The starting design was an 81-residue minibinder that laid two helices against a glutaredoxin domain-containing protein from Vulcanimicrobiota bacterium. All structures were modelled, and the effects on binding are computed estimates that have not been tested by experiment.

Target sequence: MEETTIYTKPGCPYCAAAMDDFRTRKVAFRQVDVQHDLTAREEMRRLSGGLRVPTIVHPDGKVDVGFDGF

Starting binder sequence: GNSSKSKKARRKAQDKIEKLIEKQMKEDGLSKEEIVKLEDALMDVYDKMPESEEEVVELLLEELKDEPKLVEVVKKIRKKL

Here is the predicted structure of the unmutated complex.
Amino acid sequence: MEETTIYTKPGCPYCAAAMDDFRTRKVAFRQVDVQHDLTAREEMRRLSGGLRVPTIVHPDGKVDVGFDGF
Amino acid sequence: GNSSKSKKARRKAQDKIEKLIEKQMKEDGLSKEEIVKLEDALMDVYDKMPESEEEVVELLLEELKDEPKLVEVVKKIRKKL
Repeated sequence: MEETTIYTKPGCPYCAAAMDDFRTRKVAFRQVDVQHDLTAREEMRRLSGGLRVPTIVHPDGKVDVGFDGF
Repeated sequence: GNSSKSKKARRKAQDKIEKLIEKQMKEDGLSKEEIVKLEDALMDVYDKMPESEEEVVELLLEELKDEPKLVEVVKKIRKKL
């Protein structure tokens, strides 16, 4: 079973906000650091078309780029 | 701001800048280390919520001030705006 994946970087305020929202809504997620994991960075670029964080990949494969208007 | 108009402006600026950066990195033959540094700077700039391509460029120039080769890359992008 896949869970929600959130691609993040350190110091990203919208990444923190997205994860807080997930915790409040009881959404299981895993966090992936694209500053230090360059393989994950390339995967995020492929999925989202860019370098925007947060990038959120839902279990059904939907990709949301940004959070709350980014 | 975080209005609907501001969101659209930010996304438009991000889209245009990322296309120009990708093209310029290839034209200038940047090393992997140089590419990673430029990408890191761009992501840090995005945290400041710039709303225009020009604002992205100004913030990048400040972020990269100690990286003269990358500053020259960004100046070339500025000329293409």

On binder helix 1, Arg10 reached target Gly69 and Phe70, while Arg11, Gln14 and Asp15 gathered around target Arg52, and Glu18 met target Gly50 and Leu51. On helix 2, the acidic Glu39, Asp40, Asp44 and Asp47 faced target Lys9, Arg41 and Arg45. Binder Val36, Met43 and the loop residue Met49 added nonpolar contacts. Each design was made by replacing binder residues in the current lead, initially this starting sequence, and was compared with that lead.

Design 1 carried p.Glu18Asp in helix 1, where the glutamate rested against target Gly50 and hydrogen-bonded to the backbone of target Leu51. As modelled, the replacement made little difference to binding, and the lead was unchanged. Aspartate kept both interactions, suggesting that a carboxylate on a shorter side chain could still reach.

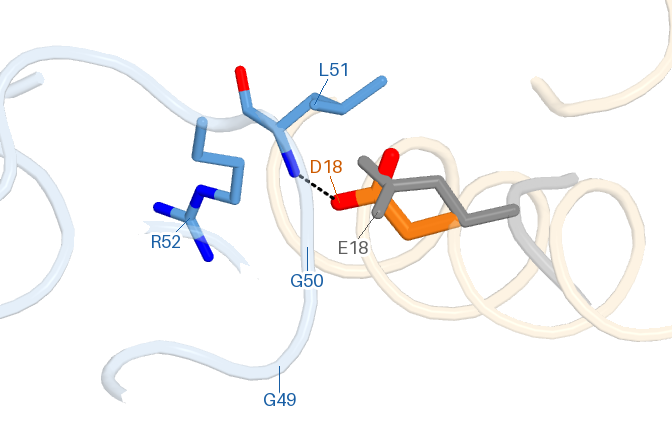
The p.Glu18Asp site, with the old side chain in gray, the new one in orange, and target Gly49, Gly50, Leu51 and Arg52 in blue. In every panel, a dashed line is a polar contact in that particular model; the text counts only contacts that most of the models share.

Design 2 made p.Glu18Pro at the same contact with target Gly50 and Leu51. The replacement merited attention because it impaired predicted binding, and it was not kept. Proline had no lasting contact with the target. Its ring offers no hydrogen-bonding group and may also have strained the helix.

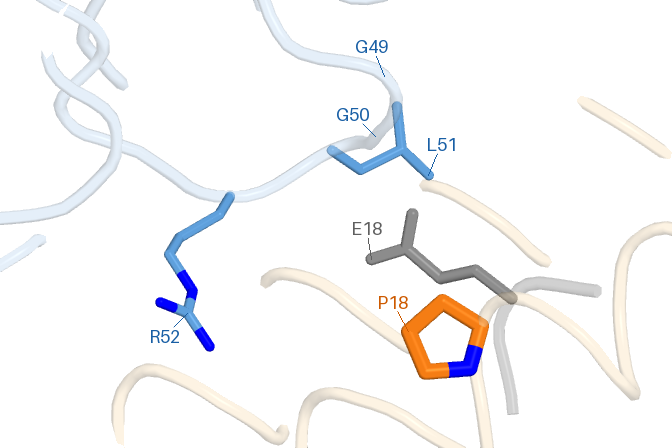
The p.Glu18Pro site beside target Gly50, Leu51 and Arg52.

Design 3 carried p.Arg11Gln in helix 1. The arginine had hydrogen-bonded to the backbone of target Val65 and leaned on target Arg52, bringing like charges close. When glutamine was introduced into the current lead, predicted binding was left essentially unchanged, and the lead stood. Gln11 only grazed those residues. Binder Tyr46 now met target Arg52, but binder Asp15 lost its salt bridge to it and binder Arg10 brought its own charge near. Any relief of repulsion was plausibly offset by these costs.

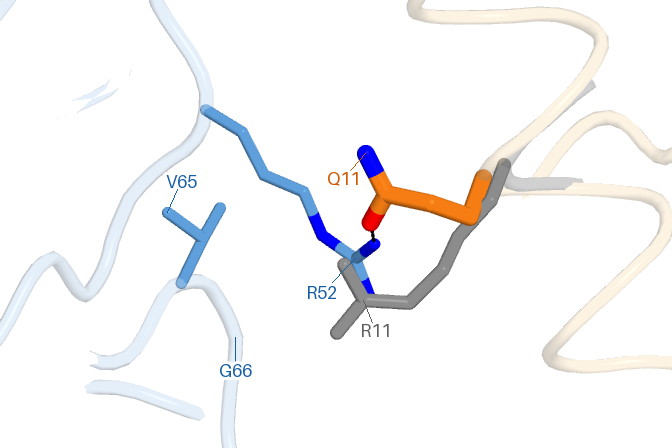
The p.Arg11Gln site with target Arg52, Val65 and Gly66.

Design 4 combined p.Lys32Phe, p.Glu39Pro and p.Leu42Ile in helix 2 with p.Met49Phe in the following loop. Glu39 had formed salt bridges with target Arg41 and Arg45 and lain against target Leu51, which Leu42 just brushed. Met49 had touched target Tyr14, and Lys32 had no regular partner. For the modelled complex, the combination was strongly affinity-reducing and was dropped. The binder could not be placed reliably. Trading salt bridges for a proline within a helix was a likely cause, although no replacement was isolated.

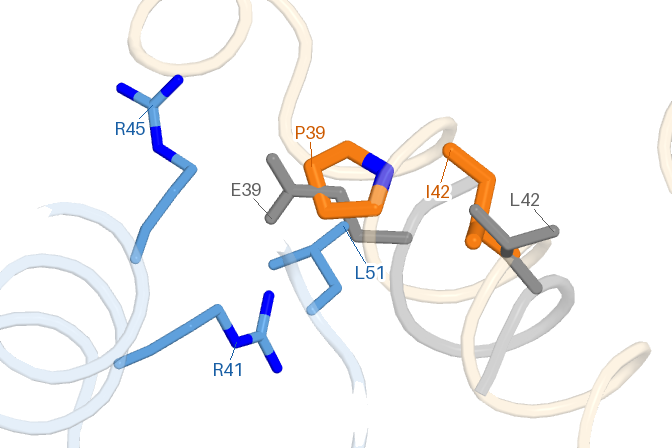
The p.Glu39Pro and p.Leu42Ile sites with target Arg41, Arg45 and Leu51.

Design 5 made p.Glu18Val, again replacing the glutamate that engaged target Gly50 and the Leu51 backbone. Modelled in complex with the target, the variant was seemingly a weaker binder and was set aside. Valine only skimmed target Gly49 and Gly50. Together with the aspartate and proline results, this pointed to a need for a hydrogen-bond acceptor here.

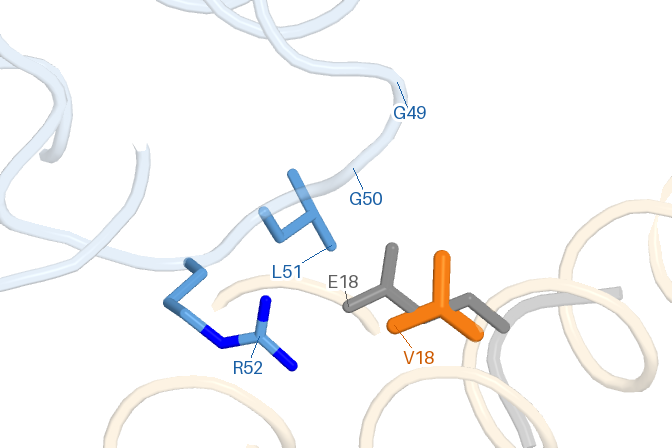
The p.Glu18Val site near target Gly49, Gly50 and Leu51.

Design 6 combined p.Lys7Arg and p.Arg11Val in helix 1 with p.Glu39Ser and p.Leu42Arg in helix 2. Lys7 had lightly touched target Asp68 and Gly69, and Arg11 had engaged target Arg52 and Val65. Glu39 had paired with target Arg41 and Arg45, while Leu42 had brushed target Leu51. By prediction, the set left the binder holding the target far less tightly, and it was discarded. No dependable arrangement of the complex emerged. Removing an acid and adding a base near the target's arginines may have contributed, but the individual effects could not be separated.

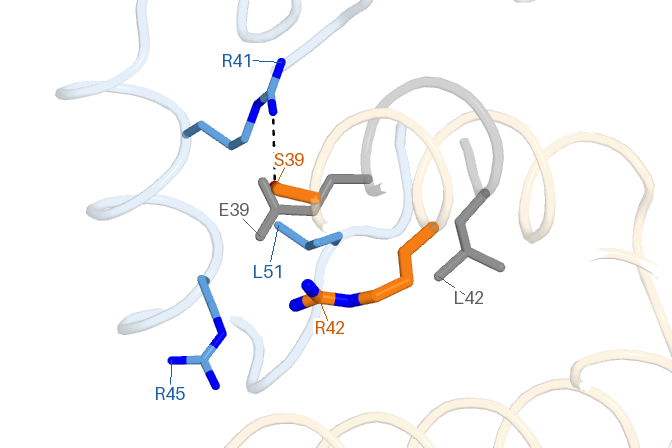
The p.Glu39Ser and p.Leu42Arg sites with target Arg41, Arg45 and Leu51.

Design 7 carried p.Asp47Ser in helix 2, where the aspartate formed a salt bridge with target Lys9 and rested on target Pro13. As modelled, the replacement was a gain for binding, and this design became the current lead. Serine made only glancing contact with target Cys12, Pro13, Tyr14 and Phe70. Elsewhere, binder Glu18 and Tyr46 settled against target Leu51, and binder Asp40 against target Lys9. The smaller side chain may have let the helices seat better, while binder Asp44 still supplied a countercharge for that lysine.

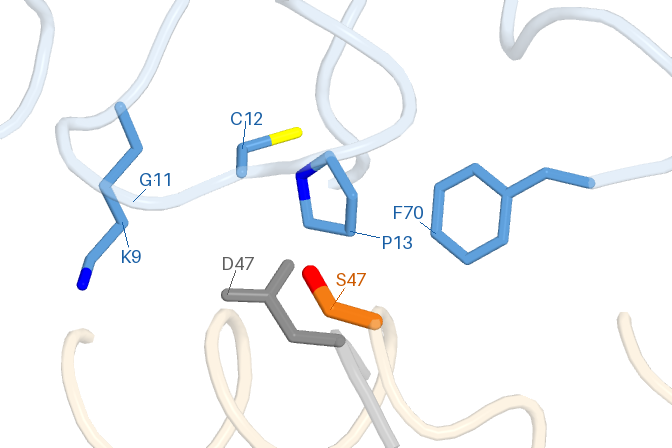
The p.Asp47Ser site with target Lys9, Cys12, Pro13 and Phe70.

Design 8 combined p.Gly1Ser at the N terminus, p.Lys16Arg and p.Ile21Val in helix 1, and p.Met49Gly in the loop. Of the old residues, only Met49 had consistently touched the target, at Tyr14 and Phe70. The combination merited attention because it improved predicted binding, and all four replacements passed into the current lead. Binder Gly49 scarcely reached target Phe70, and the other three still had no regular contact. The contacts did not explain the gain, and no single replacement could be credited.

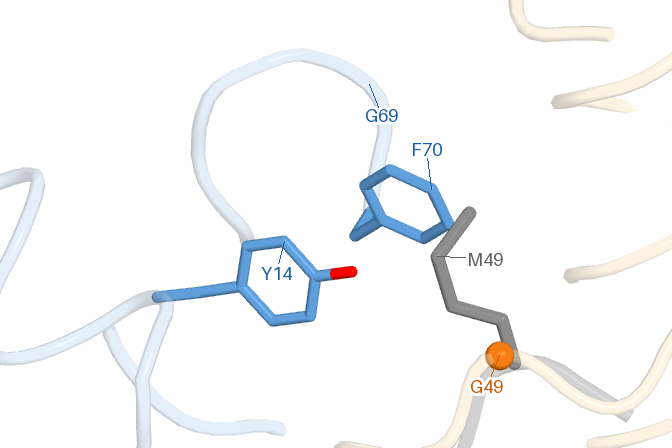
The p.Met49Gly site with target Tyr14, Gly69 and Phe70.

Design 9 made p.Lys7Tyr in helix 1, where the lysine by now lay against target Gly69. When tyrosine was introduced into the current lead, predicted binding was greatly weakened, so lysine stayed. Tyr7 still met target Gly69, and binder Tyr46 gained contact with target Arg52, leaving no evident cause among the contacts. The loss of a flexible, positive side chain near target Asp68 was one possibility.

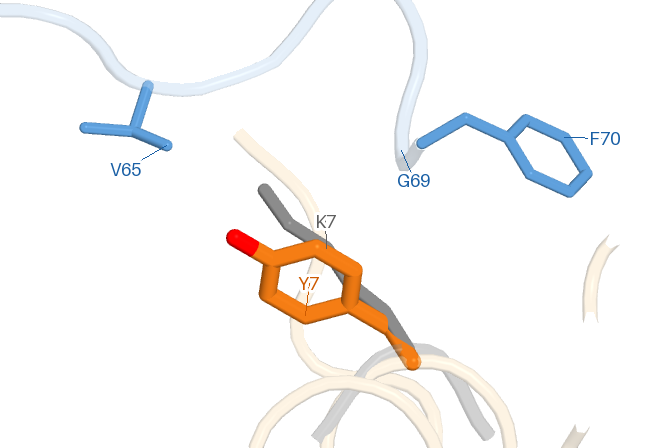
The p.Lys7Tyr site beside target Val65, Gly69 and Phe70.

Design 10 carried p.Arg11Gly. In the current lead, the arginine leaned on target Arg52 and hydrogen-bonded to the backbones of target Val65 and Phe70. For the modelled complex, this was a strongly affinity-reducing change and was rejected. The glycine backbone hydrogen-bonded to target Arg52, and binder Lys7 left target Gly69 for a salt bridge with target Asp68. Binder Arg10 lost its bond to target Gly69, and binder Asp40 its contact with target Lys9. Since glutamine had been tolerated, the cost probably came from removing the side chain altogether and loosening the helix, rather than from losing the charge.

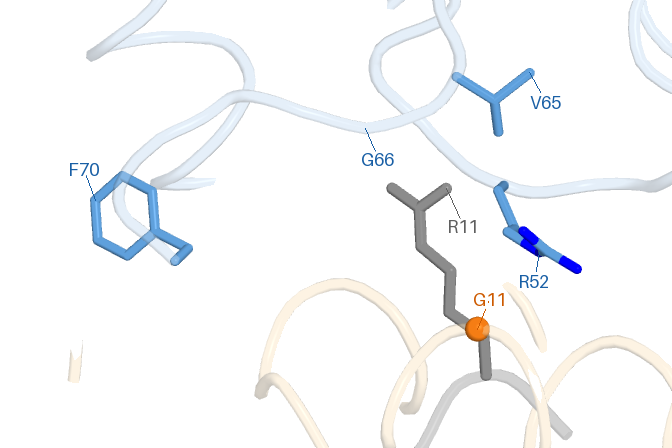
The p.Arg11Gly site with target Arg52, Val65, Gly66 and Phe70.

Design 11 combined p.Asn2Gly, p.Arg10Met, p.Leu42Pro and p.Tyr46Phe. Asn2, in the N-terminal loop, and Arg10 had both touched target Phe70, with Arg10 also bonding to the target Gly69 backbone. On helix 2, Tyr46 had rested on target Leu51 and Leu42 had grazed it. Modelled with the target, the variant was seemingly a much weaker binder and was not retained. Its placement was too uncertain for contacts to be assigned. A proline in helix 2 and the removal of Arg10 were both plausible causes.

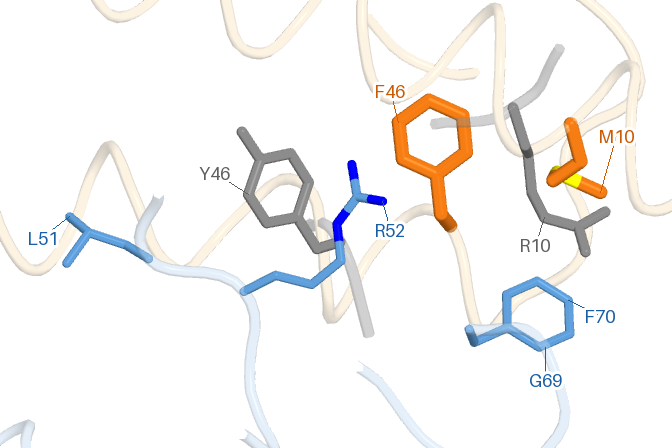
The p.Arg10Met and p.Tyr46Phe sites with target Leu51, Arg52, Gly69 and Phe70.

Design 12 made p.Arg11Phe, replacing the arginine that bonded to the target Val65 and Phe70 backbones while sitting beside target Arg52. By prediction, the replacement left the binder holding the target more tightly, and it entered the current lead. The ring lay against target Arg52 and Phe70, and binder Tyr46 also gained contact with that arginine. Aromatic rings pair well with guanidinium groups and with other rings. Phenylalanine therefore probably removed the repulsion while supplying packing that neither glutamine nor glycine could.

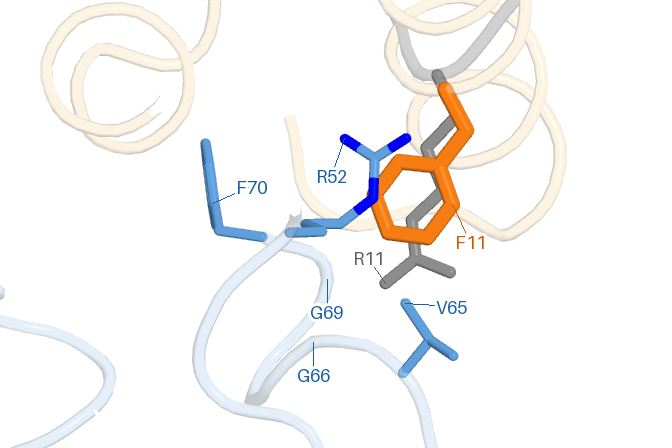
The p.Arg11Phe site with target Arg52, Val65 and Phe70.

Design 13 carried p.Pro50Gly at a binder loop position with no lasting target contact. As modelled, the replacement was a loss for binding, and proline was kept. Glycine likewise found no partner. Binder Ser47 gained contact with target Tyr14, while binder Asn2 lost a hydrogen bond that it made to the target Asp68 backbone in the lead. The effect was presumably indirect, perhaps because a rigid loop residue had become a very flexible one.

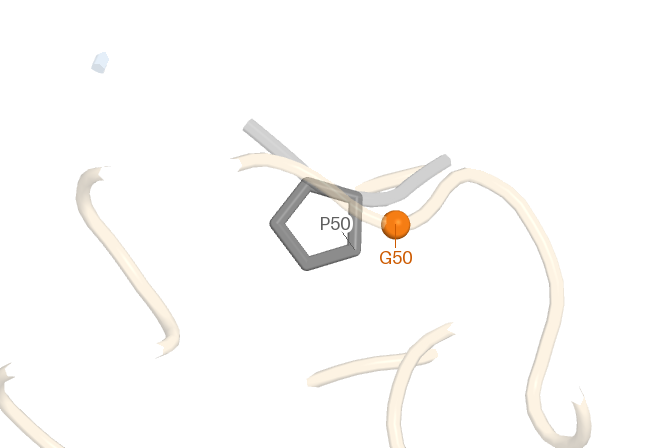
The p.Pro50Gly site, with no target residue near enough to be drawn.

Design 14 combined p.Ser1Gly, p.Phe11Arg, p.Tyr46Trp and p.Ser47Asp. Phe11 had lain against target Arg52 and Phe70, and Tyr46 against target Leu51 and Arg52. Ser47 had skimmed target Pro13 and Tyr14, and Ser1 had no regular partner. The set merited attention because it severely impaired predicted binding, and it was dropped. Arg11 returned to target Val65 and the like charge of target Arg52, and Asp47 regained its salt bridge with target Lys9. Trp46 kept only target Arg52, and binder Arg10 lost its hold on target Gly69 and Phe70. Undoing two individually favorable replacements probably contributed, leaving the tryptophan's share unknown.

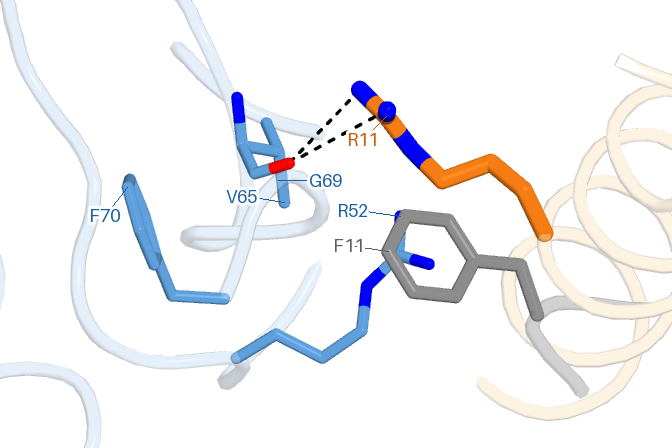
The p.Phe11Arg site with target Arg52, Val65, Gly69 and Phe70.

Design 15 combined p.Phe11Tyr, p.Lys32Glu, p.Asp40Glu and p.Tyr46Phe. Phe11 and Tyr46 had shared target Arg52 and touched target Phe70 and Leu51, respectively. Lys32 had brushed target Leu38, and Asp40 had engaged target Lys9 and Arg41. When these replacements were introduced into the current lead, predicted binding was greatly weakened, and none was kept. The binder shifted on the target, with Tyr11 now against target Gly66 and Glu32 out of regular contact. Glu40 retained only the salt bridge to target Arg41, and Phe46 only target Arg52. Binder Gln14, Met43 and Ser47 found new contacts, but binder Asn2, Lys7 and Arg10 lost theirs with target Asp68 and Gly69. Release of that target loop may explain the result, though no one replacement could be blamed.

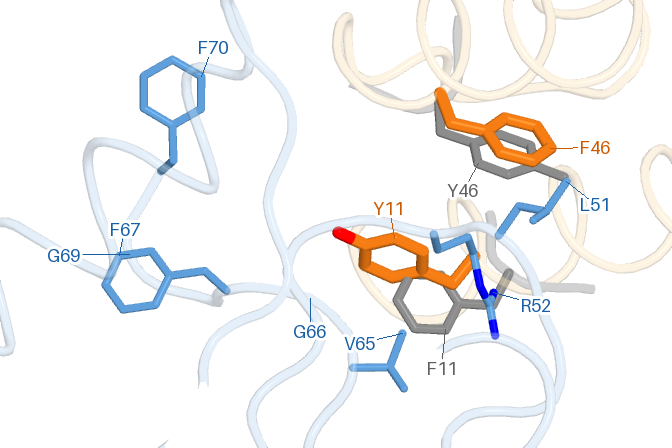
The p.Phe11Tyr and p.Tyr46Phe sites with target Leu51, Arg52, Gly66 and Phe70.

Design 16 made p.Arg10Leu in helix 1, where the arginine bonded to the target Gly69 backbone and rested on target Phe70. For the modelled complex, the change was strongly affinity-reducing and was rejected. Leucine made no sustained contact. The links from binder Asn2, Asp15 and Asp40 to target Asp68, Arg52 and Lys9, respectively, also disappeared. The arginine thus appeared to anchor the wider interface in a way a shorter, nonpolar side chain could not.

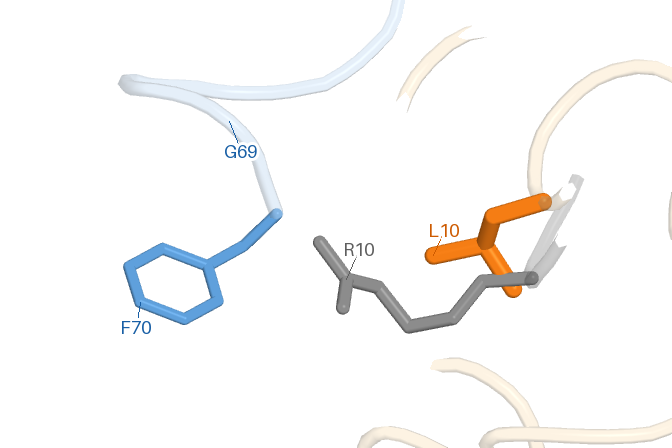
The p.Arg10Leu site beside target Gly69 and Phe70.

Design 17 carried p.Leu42Ile in helix 2, where the leucine had no consistent target contact in the current lead. Modelled in complex with the target, the variant was seemingly a much weaker binder, and leucine stayed. Ile42 reached target Leu51, and binder Gln14 settled against target Arg52. However, binder Asn2, Lys7 and Phe11 lost their respective contacts with target Asp68, Gly69 and Phe70. Isoleucine branches closer to the backbone and may have altered how the binder's helices fitted together.

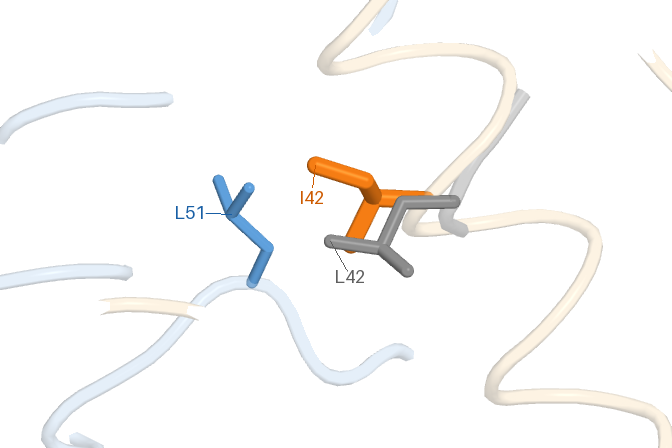
The p.Leu42Ile site next to target Leu51.

Design 18 made p.Arg10His, again replacing the arginine that held target Gly69 and Phe70. By prediction, this left the binder attached far less tightly, and the lead was unchanged. Histidine found no stable partner, binder Asn2 lost its bond to target Asp68, and binder Asp40 came away from target Lys9. Although histidine can donate a hydrogen bond, it probably lacked, like leucine, the reach and steady positive charge of arginine.

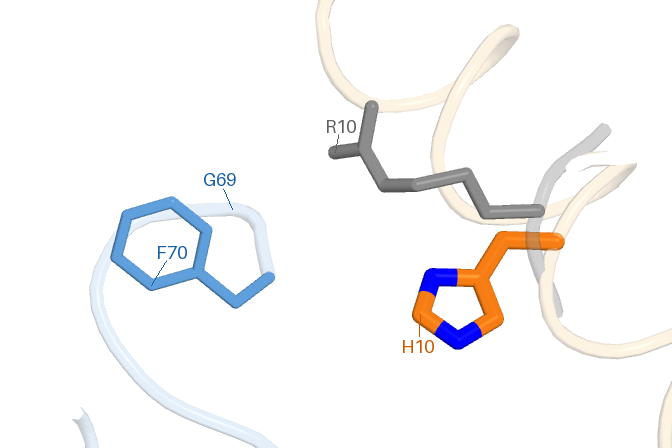
The p.Arg10His site beside target Gly69 and Phe70.

Design 19 combined p.Arg10Trp, p.Val36Gln, p.Asp40Tyr and p.Gly49Val. Arg10 had held target Gly69 and Phe70, Val36 had rested on target Leu38, Asp40 had engaged target Lys9 and Arg41, and binder Gly49 had grazed target Phe70. As modelled, the combination was a large loss for binding and was discarded. No trustworthy bound position was obtained. Removing polar anchors from both helices at once was a likely reason, but the contributions were not resolved.

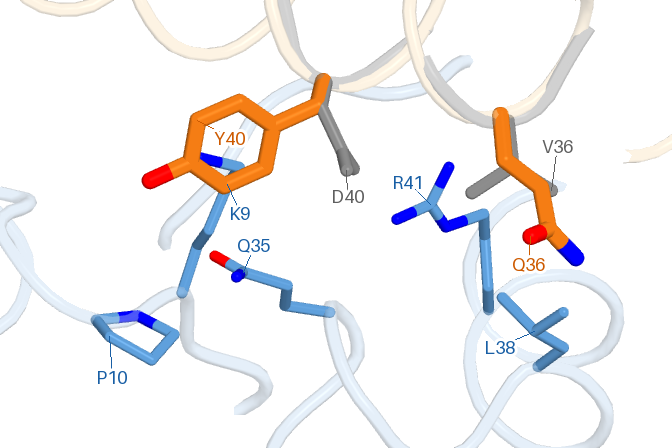
The p.Asp40Tyr and p.Val36Gln sites, laid onto the earlier design's pose, with target Lys9, Gln35, Leu38 and Arg41.

The best design overall was design 12, whose predicted binding was far better than that of the start and whose interface was modelled with confidence. It carried p.Gly1Ser, p.Arg11Phe, p.Lys16Arg, p.Ile21Val, p.Asp47Ser and p.Met49Gly.

Final binder sequence: SNSSKSKKARFKAQDRIEKLVEKQMKEDGLSKEEIVKLEDALMDVYSKGPESEEEVVELLLEELKDEPKLVEVVKKIRKKL

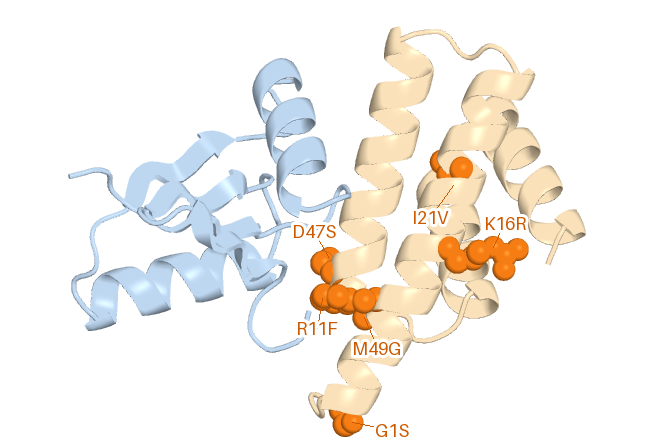
The whole final complex, with the target in pale blue, the binder in pale orange, and side chains that differ from the start as orange spheres.

Taken together, the predictions favored a binder that held the target's Asp68 to Phe70 loop while surrounding target Arg52. On helix 1, this meant arginine at position 10, phenylalanine at 11, lysine rather than tyrosine at 7, and a carboxylate of either length at 18 for the target Leu51 backbone. Binder Asn2 added to the hold on the loop, and binder Gln14, Asp15 and Tyr46 gave target Arg52 polar, acidic and aromatic partners. On helix 2, the favored design kept acids at 39, 40 and 44 opposite target Lys9, Arg41 and Arg45, and nonpolar residues at 36 and 43 against target Leu38 and Leu51, although none of these positions was varied alone. At 47, a small, neutral serine was preferred to a salt-bridging aspartate.

The predictions disfavored shorter substitutes for binder Arg10, glycine at 11 or 50, valine or proline at 18, and isoleucine at 42. Every design that put proline into a helix also fared worse. New contacts elsewhere did not make up for a loosened grip on the target's Asp68 to Phe70 loop.